# Side chains at the interface of a DUF6385 minibinder

A phenylalanine on a strand marks this site on a DUF6385 domain-containing protein from Paenibacillus. Nearby loops and an arginine-rich helix complete the surface facing a 66-residue helical minibinder.

Target sequence: MSKKTRHCLRKGRSCLPPRCKKNGESKKPCGSNRKPASPFFSEQVFADISTTDDFIALPPQDTSNKSVYSYAVVNKGSEPVLAQVEIGPNGRDYTIDVEEVVPTGATAVVVPARFQRFTRLLVRSLNVGKPTGVTVYFQSQRAR

Starting binder: DNYDQMVEFYFQNFLRANKKEVDRLLDSGPSDEKLKRELLKMIDEFYKNPEAKMYAAEGLERVFAQ

A model of the two together, with the target as the first chain:
């Protein structure tokens, strides 16, 4: 356990086990969903993101039940950030849709221009070796 | 699924942003108890947003539970 744990901490890759396991002793349902109707407005916030020189992809958004949606990128850090929206049909294959530079102190609203079921935001430092911290909002309205 | 994606995202964001400090802590050879305690402290200092702290802390719990 200790060696596997330390390896995951050093590598920083996708090393986390899922919360639930399909087989085995855990009967905690993944996707148990006795719930009321979804709210009209939904928001997901990605706070305190540190940029690197390579694109970091945020978790994808399934837009199949959303009538409108957009990203806001808030750059309160000291360096500019490049924000890129990708779209794709299946959550794995993507194409670039729109791209915008967000200067220090600015907030940019970046809106997917073309519809595909899945969209994701990617961010990187605009300039090599000049990271910044950003907060990203994904806001949406449910389709009727 | 979104919960697991958020846990993964914030835990990796923490490790990426603090790689040098995490590597230095690992190199010092701490017990598992000390390692977890120090990393939790680092997570709480790194994130200002309470939800980000919660997600990253859950990632840490999962790594030590495996």
């Amino acid at each position: 356990m200790s060696k596997k744990t330390r390896h995951c901490l050093r590598k920083g890759r996708s090393c986390l086990p899922p919360r639930c396991k399909k087989n085995g002793e855990s009967k905690k349902p993944c996707g148990s969903n006795r719930k009321p109707a979804s709210p009209f407005f939904s928001e997901q916030v990605f706070a305190d993101i540190s940029t690197t020189d390579d694109f970091i992809a945020l978790p994808p958004q399934d837009t199949s039940n959303k009538s409108v949606y957009s990203y806001a990128v808030v750059n309160k850090g000291s360096e500019p950030v490049l924000a890129q929206v990708e779209i794709g049909p299946n959550g794995r294959d993507y194409t670039i849709d729109v791209e915008e530079v967000v200067p220090t102190g600015a907030t940019a609203v970046v809106v997917p221009a073309r519809f595909q079921r899945f969209t994701r935001l990617l961010v990187r430092s605009l300039n090599v070796g000049k990271p910044t911290g950003v907060t990203v909002y994904f806001q949406s309205q449910r389709a009727r | 699924d979104n919960y697991d994606q958020m846990v993964e995202f914030y835990f990796q964001n923490f490790l990426r942003a603090n790689k040098k400090e995490v590597d230095r802590l690992l190199d010092s050879g701490p017990s598992d108890e000390k390692l977890k305690r120090e990393l939790l402290k680092m997570i709480d200092e790194f994130y200002k947003n309470p939800e980000a702290k919660m997600y990253a802390a859950e990632g840490l719990e999962r790594v030590f539970a495996q």

All structures and outcomes here come from computation rather than experiment. Each design makes substitutions in the baseline, the best binder so far, and is compared with it.

## Q5→V and L26→E

Problem: Might the Q5→V, L26→E design be expected to bind more poorly?

Solution: No; it should bind far better, and it becomes the baseline. In the binder's first helix, V5 keeps glutamine's contact with target P59. Position 26 trades packing against target R6, L9 and R10 for a salt bridge to R10. The charges complement each other, but neither substitution can be credited alone.

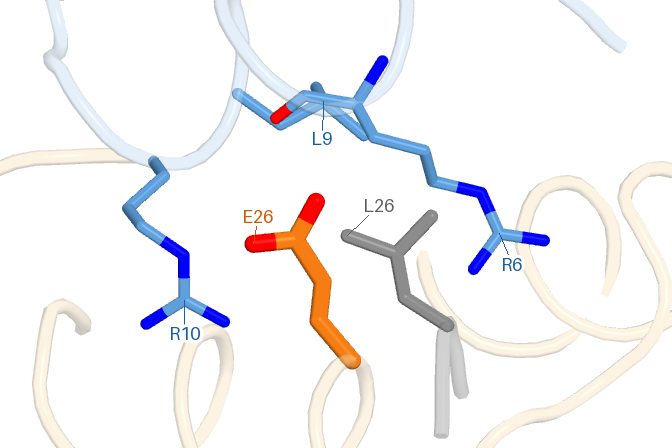
L26→E beside target R6, L9 and R10, with the old side chain gray, the new one orange and target residues blue. Each close-up shows one of several predicted models, with close polar atoms joined by dashes; the text goes by what most predictions agree on, which may be fewer bonds.

## D4→N, E8→Q, N49→D and L60→I

Problem: Is binding lost with D4→N, E8→Q, N49→D and L60→I?

Solution: Yes, predicted binding declines sharply. Q8 loses glutamate's hydrogen bond to target S14, though it gains one to the target's L16 backbone. D49, in a binder loop, brings negative charge beside target D48, which may repel it. N4 touches target P18, while I60 makes no lasting contact.

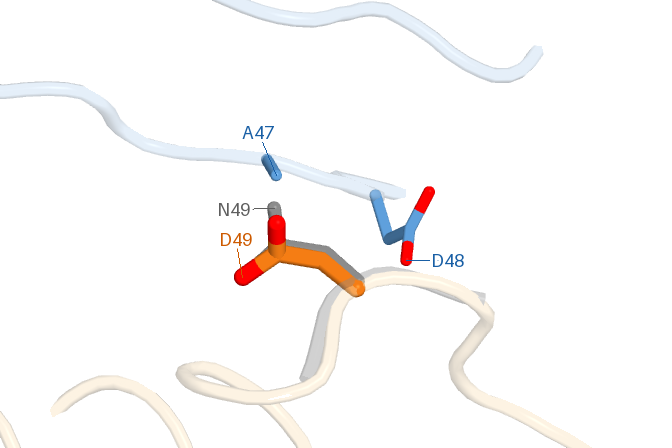
N49→D near target A47 and D48, with the old binder laid onto the new pose.

## Q12→A

Problem: True or false: Q12→A would boost affinity for the target.

Solution: False; predicted affinity stays level, and the baseline stands. Alanine gives up glutamine's hydrogen bond to the target's R13 backbone but rests against target R13 and S14. That bond appears dispensable.

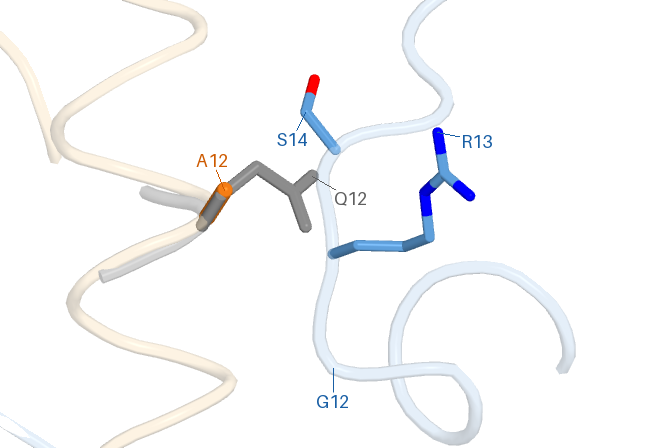
Q12→A with target G12, R13 and S14.

## F46→M

Problem: Does the binder's F46→M cost us anything in binding?

Solution: No, it gains predicted binding and is carried forward. In the second helix, phenylalanine lies against target S50, whereas methionine only grazes it. The contacts do not explain the gain.

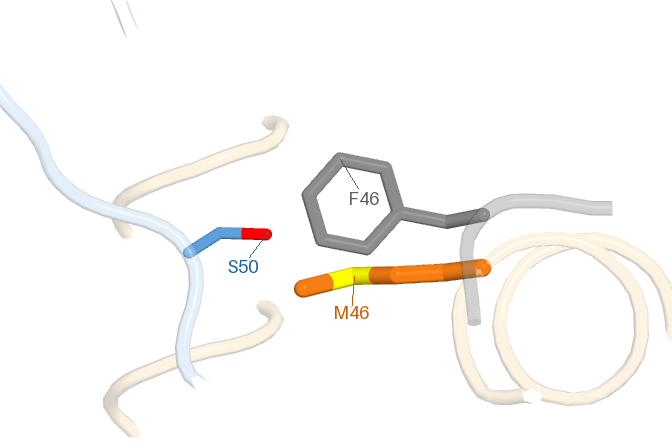
Binder F46→M beside target S50.

## V63→M

Problem: Which better describes V63→M: a stronger binder than the baseline, or a weaker one?

Solution: A weaker one, by prediction. Valine, in the third helix, sits against target T5 and C8; methionine keeps T5 but exchanges C8 for L9. The longer chain may fit this patch less snugly.

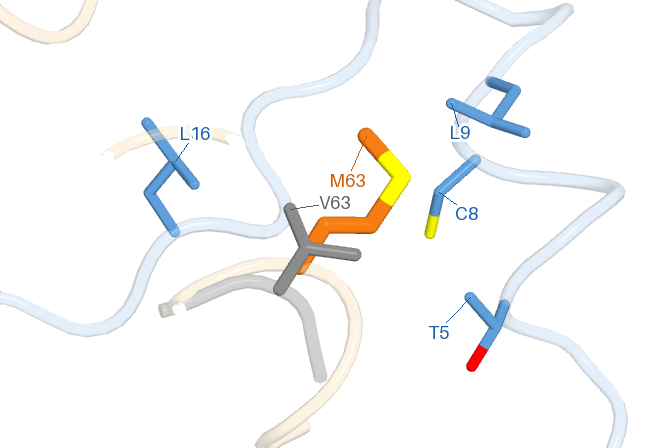
V63→M among target T5, C8, L9 and L16.

## N13→S and V63→I

Problem: Might N13→S with V63→I be expected to bind more poorly?

Solution: Yes, much poorer binding is expected. Serine loses asparagine's hydrogen bond to the target's S50 backbone, plausibly because it is too short. Isoleucine keeps target T5 and C8 and adds L16. This hints that position 13 is the problem, although the pair is not separated.

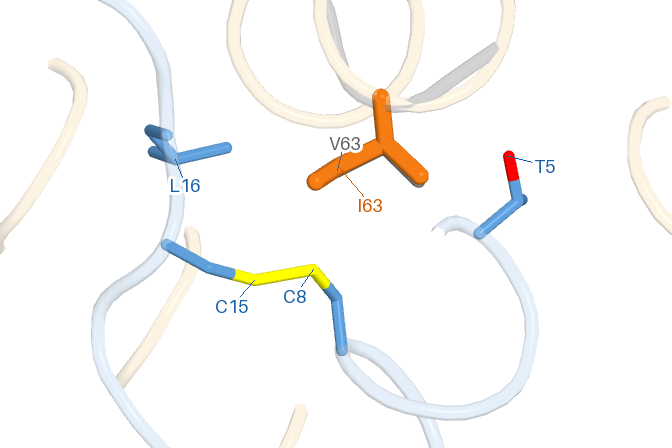
V63→I among target T5, C8, C15 and L16.

## M6→Q

Problem: Is binding lost with M6→Q?

Solution: Yes, modelled binding declines. Both side chains touch target F46, and glutamine adds a hydrogen bond to the target's V45 backbone. Nonpolar methionine probably suits the aromatic ring better, and the new bond may not repay the cost of taking an amide out of water.

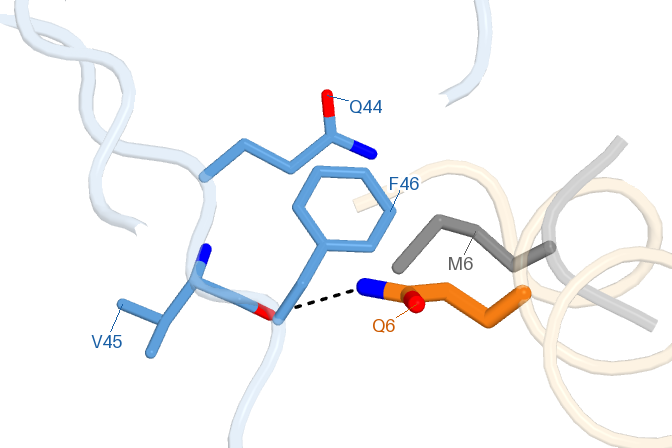
M6→Q beside target Q44, V45 and F46.

## Y10→M and A17→M

Problem: True or false: Y10→M with A17→M would boost affinity.

Solution: False; computed affinity goes down. Tyrosine lies against target F46 and A47 and hydrogen-bonds to the A47 backbone; M10 touches only target I49. M17 makes firmer contact with target T52 than alanine does. Losing tyrosine's ring and hydroxyl is a likely, though unisolated, cause.

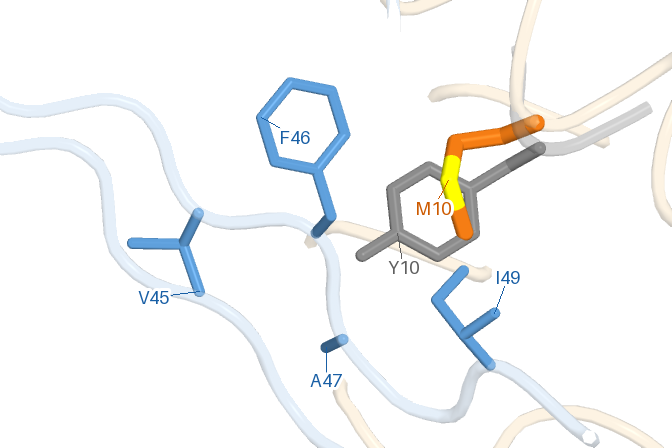
Y10→M near target V45, F46, A47 and I49.

## N13→Q, A17→Q, E26→Y and D32→V

Problem: Does combining N13→Q, A17→Q, E26→Y and D32→V cost us anything in binding?

Solution: Yes, predicted binding drops. Q13 keeps the bond to the target's S50 backbone and adds one to D48, while Q17 meets target S50. However, position 26 loses target L9 and the R10 salt bridge, and position 32 loses target M1. Removing two acids near the positively charged helix may outweigh the additions.

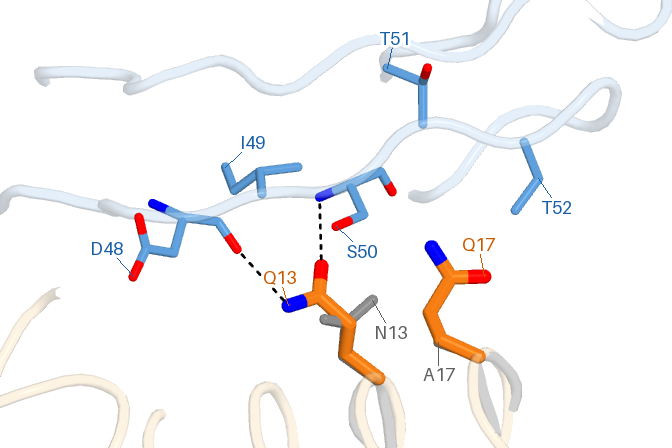
N13→Q and A17→Q along target D48 to T52, with the old binder laid onto the new pose.

## D1→S, N2→T, E26→L and E45→K

Problem: Is the D1→S, N2→T, E26→L, E45→K design a stronger binder than the baseline, or a weaker one?

Solution: A stronger one, as modelled, and all four substitutions are kept. The restored leucine covers target R6, L9 and R10, so a salt bridge from position 26 seems unnecessary. T2 loses asparagine's hydrogen bond to target Q44, and positions 1 and 45 have no stable contact before or after. Which substitution helps is unresolved.

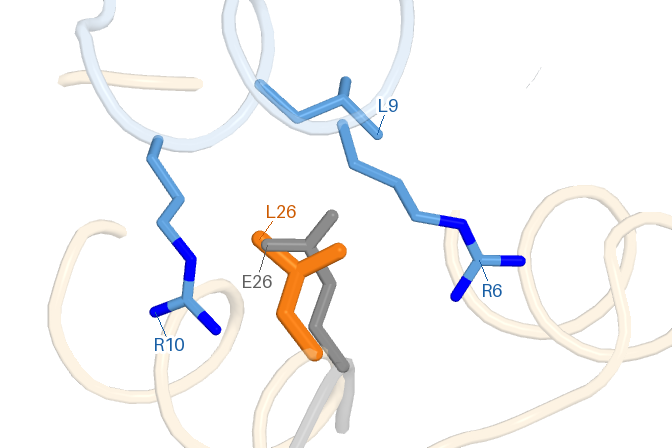
E26→L against target R6, L9 and R10.

## Y10→H and L15→P

Problem: Might Y10→H with L15→P be expected to bind more poorly?

Solution: Yes, far more poorly, and the complex cannot be modelled reliably. In the baseline, Y10 engages target F46 and A47, and L15 meets target L9 and G12. Proline lacks a backbone NH and may disrupt the first helix, though histidine could contribute too.

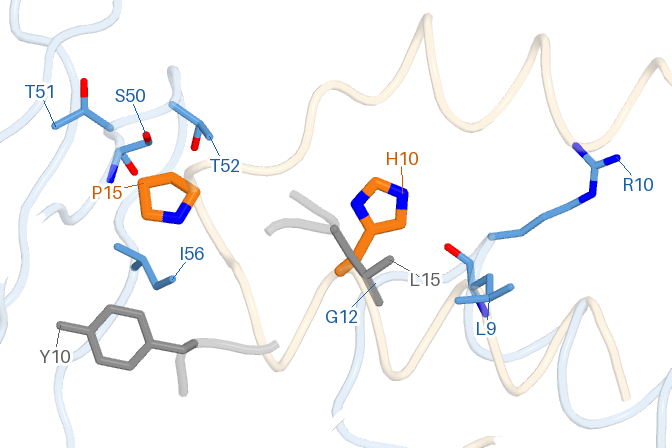
Y10→H and L15→P, laid onto the earlier design's pose, near target L9, G12, S50 and I56.

## V5→M and R16→M

Problem: Is binding lost with V5→M and R16→M?

Solution: No, a gain is predicted, making this the new baseline. M5 keeps valine's contact with target P59. M16 gives up arginine's hydrogen bond to the target's F55 backbone and lies against D54 and I56. Flexible nonpolar chains may suit this partly hydrophobic loop, but the two effects cannot be separated.

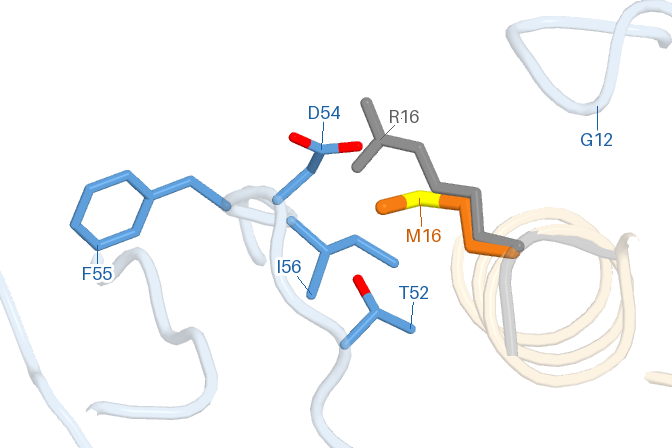
R16→M near target D54, F55 and I56.

## Y10→H and M16→R

Problem: True or false: Y10→H with M16→R would boost affinity.

Solution: False; predicted affinity falls steeply. H10 retains target F46 and the A47 backbone bond but stops packing against A47. R16 touches target T52 and I56, leaving D54. Since earlier baselines carry arginine here, so large a drop suggests that the smaller, more polar histidine shares the blame.

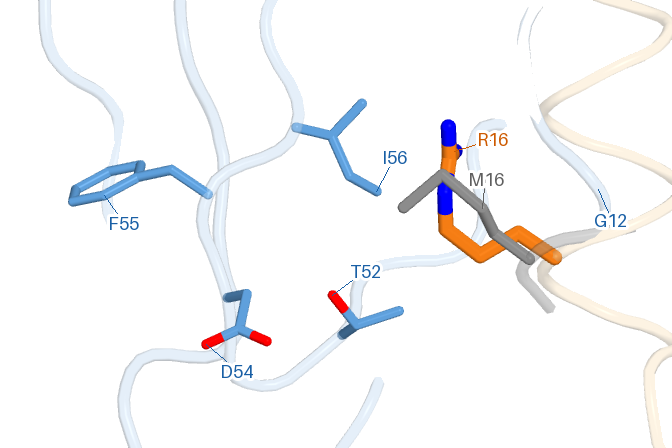
M16→R near target T52, D54 and I56.

## E8→H and V22→L

Problem: Does E8→H with V22→L cost us anything in binding?

Solution: No cost; predicted binding holds, and the baseline stays. H8 still meets target L16, and L22 still meets target L9. Preserving both contacts may explain the tolerance.

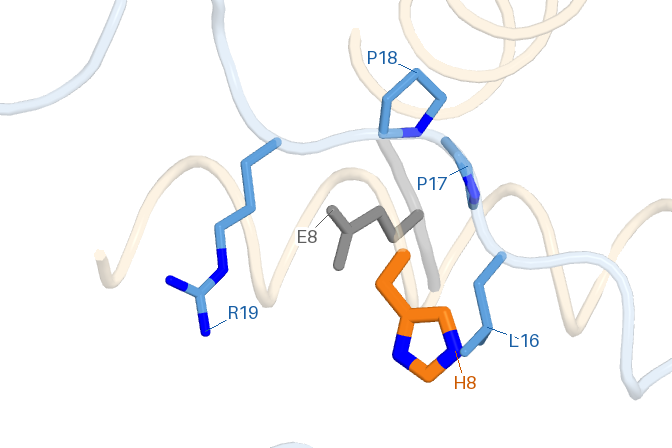
E8→H beside target L16 to R19.

## E8→R and A17→Q

Problem: Does E8→R with A17→Q make a stronger binder than the baseline, or a weaker one?

Solution: A much weaker one, by computation. R8 adds target P17 to its L16 contact, and Q17 bonds to the target's S50 backbone, but binder F9 and Y10 both lose target F46. That lost aromatic packing may matter, as may placing arginine near a positively charged target loop.

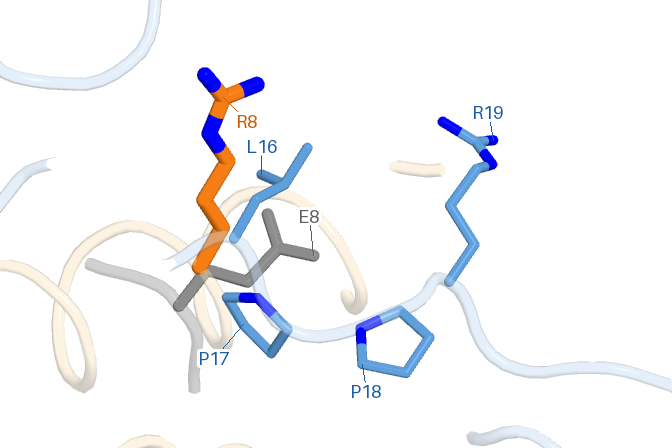
E8→R beside target L16 to R19.

## E8→S and L15→S

Problem: Might E8→S with L15→S be expected to bind more poorly?

Solution: Yes, far poorer binding is expected, with no dependable placement of the binder. Small, polar serines probably cannot replace E8's contact with target L16 or L15's with target L9 and G12. Both failures to find a clear pose involve replacing L15, though never alone.

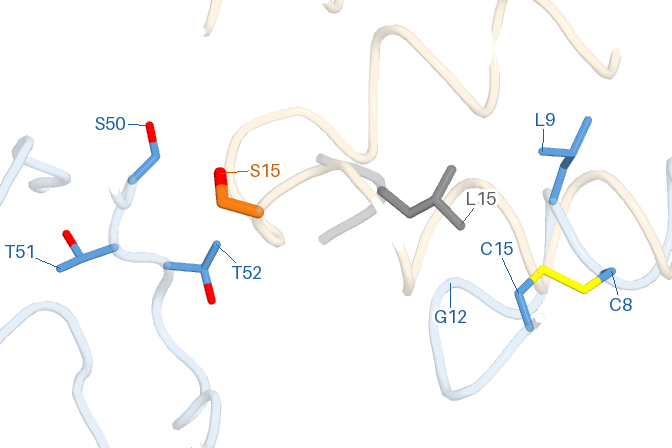
L15→S, laid onto the earlier design's pose, near target C8, L9, G12 and C15.

## What the target wants

The best design is the baseline reached with V5→M and R16→M. It carries D1→S, N2→T, Q5→M, R16→M, E45→K and F46→M, and is confidently modelled and predicted to bind far better than the start.

Final binder: STYDMMVEFYFQNFLMANKKEVDRLLDSGPSDEKLKRELLKMIDKMYKNPEAKMYAAEGLERVFAQ

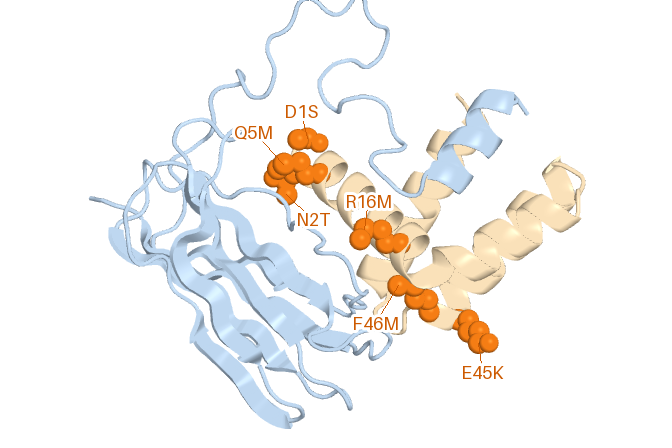
The final complex, with the target pale blue, the binder pale orange and side chains that differ from the start as orange spheres.

The predictions favor a nonpolar face on the binder's first helix. M6, F9 and Y10 gather around target F46, with M5 against target P59 and M16 against target I56. Y10 and N13 add hydrogen bonds to the target's backbone at A47 and S50.

At the target's helix, binder L15, V22, L26, L35, L39 and F64 surround L9, and compact V63 fits against T5 and C8. Binder D23 and D27 pair with target R10, and binder D32 with target R6.

The predictions argue against glutamine at binder position 6 and methionine at 63. Less certainly, because these substitutions come in groups, they discourage replacing Y10 or L15, shortening N13, or introducing arginine at 8 or aspartate at 49. An extra hydrogen bond is no guarantee of better predicted binding, and preserving the nonpolar packing appears the safer course.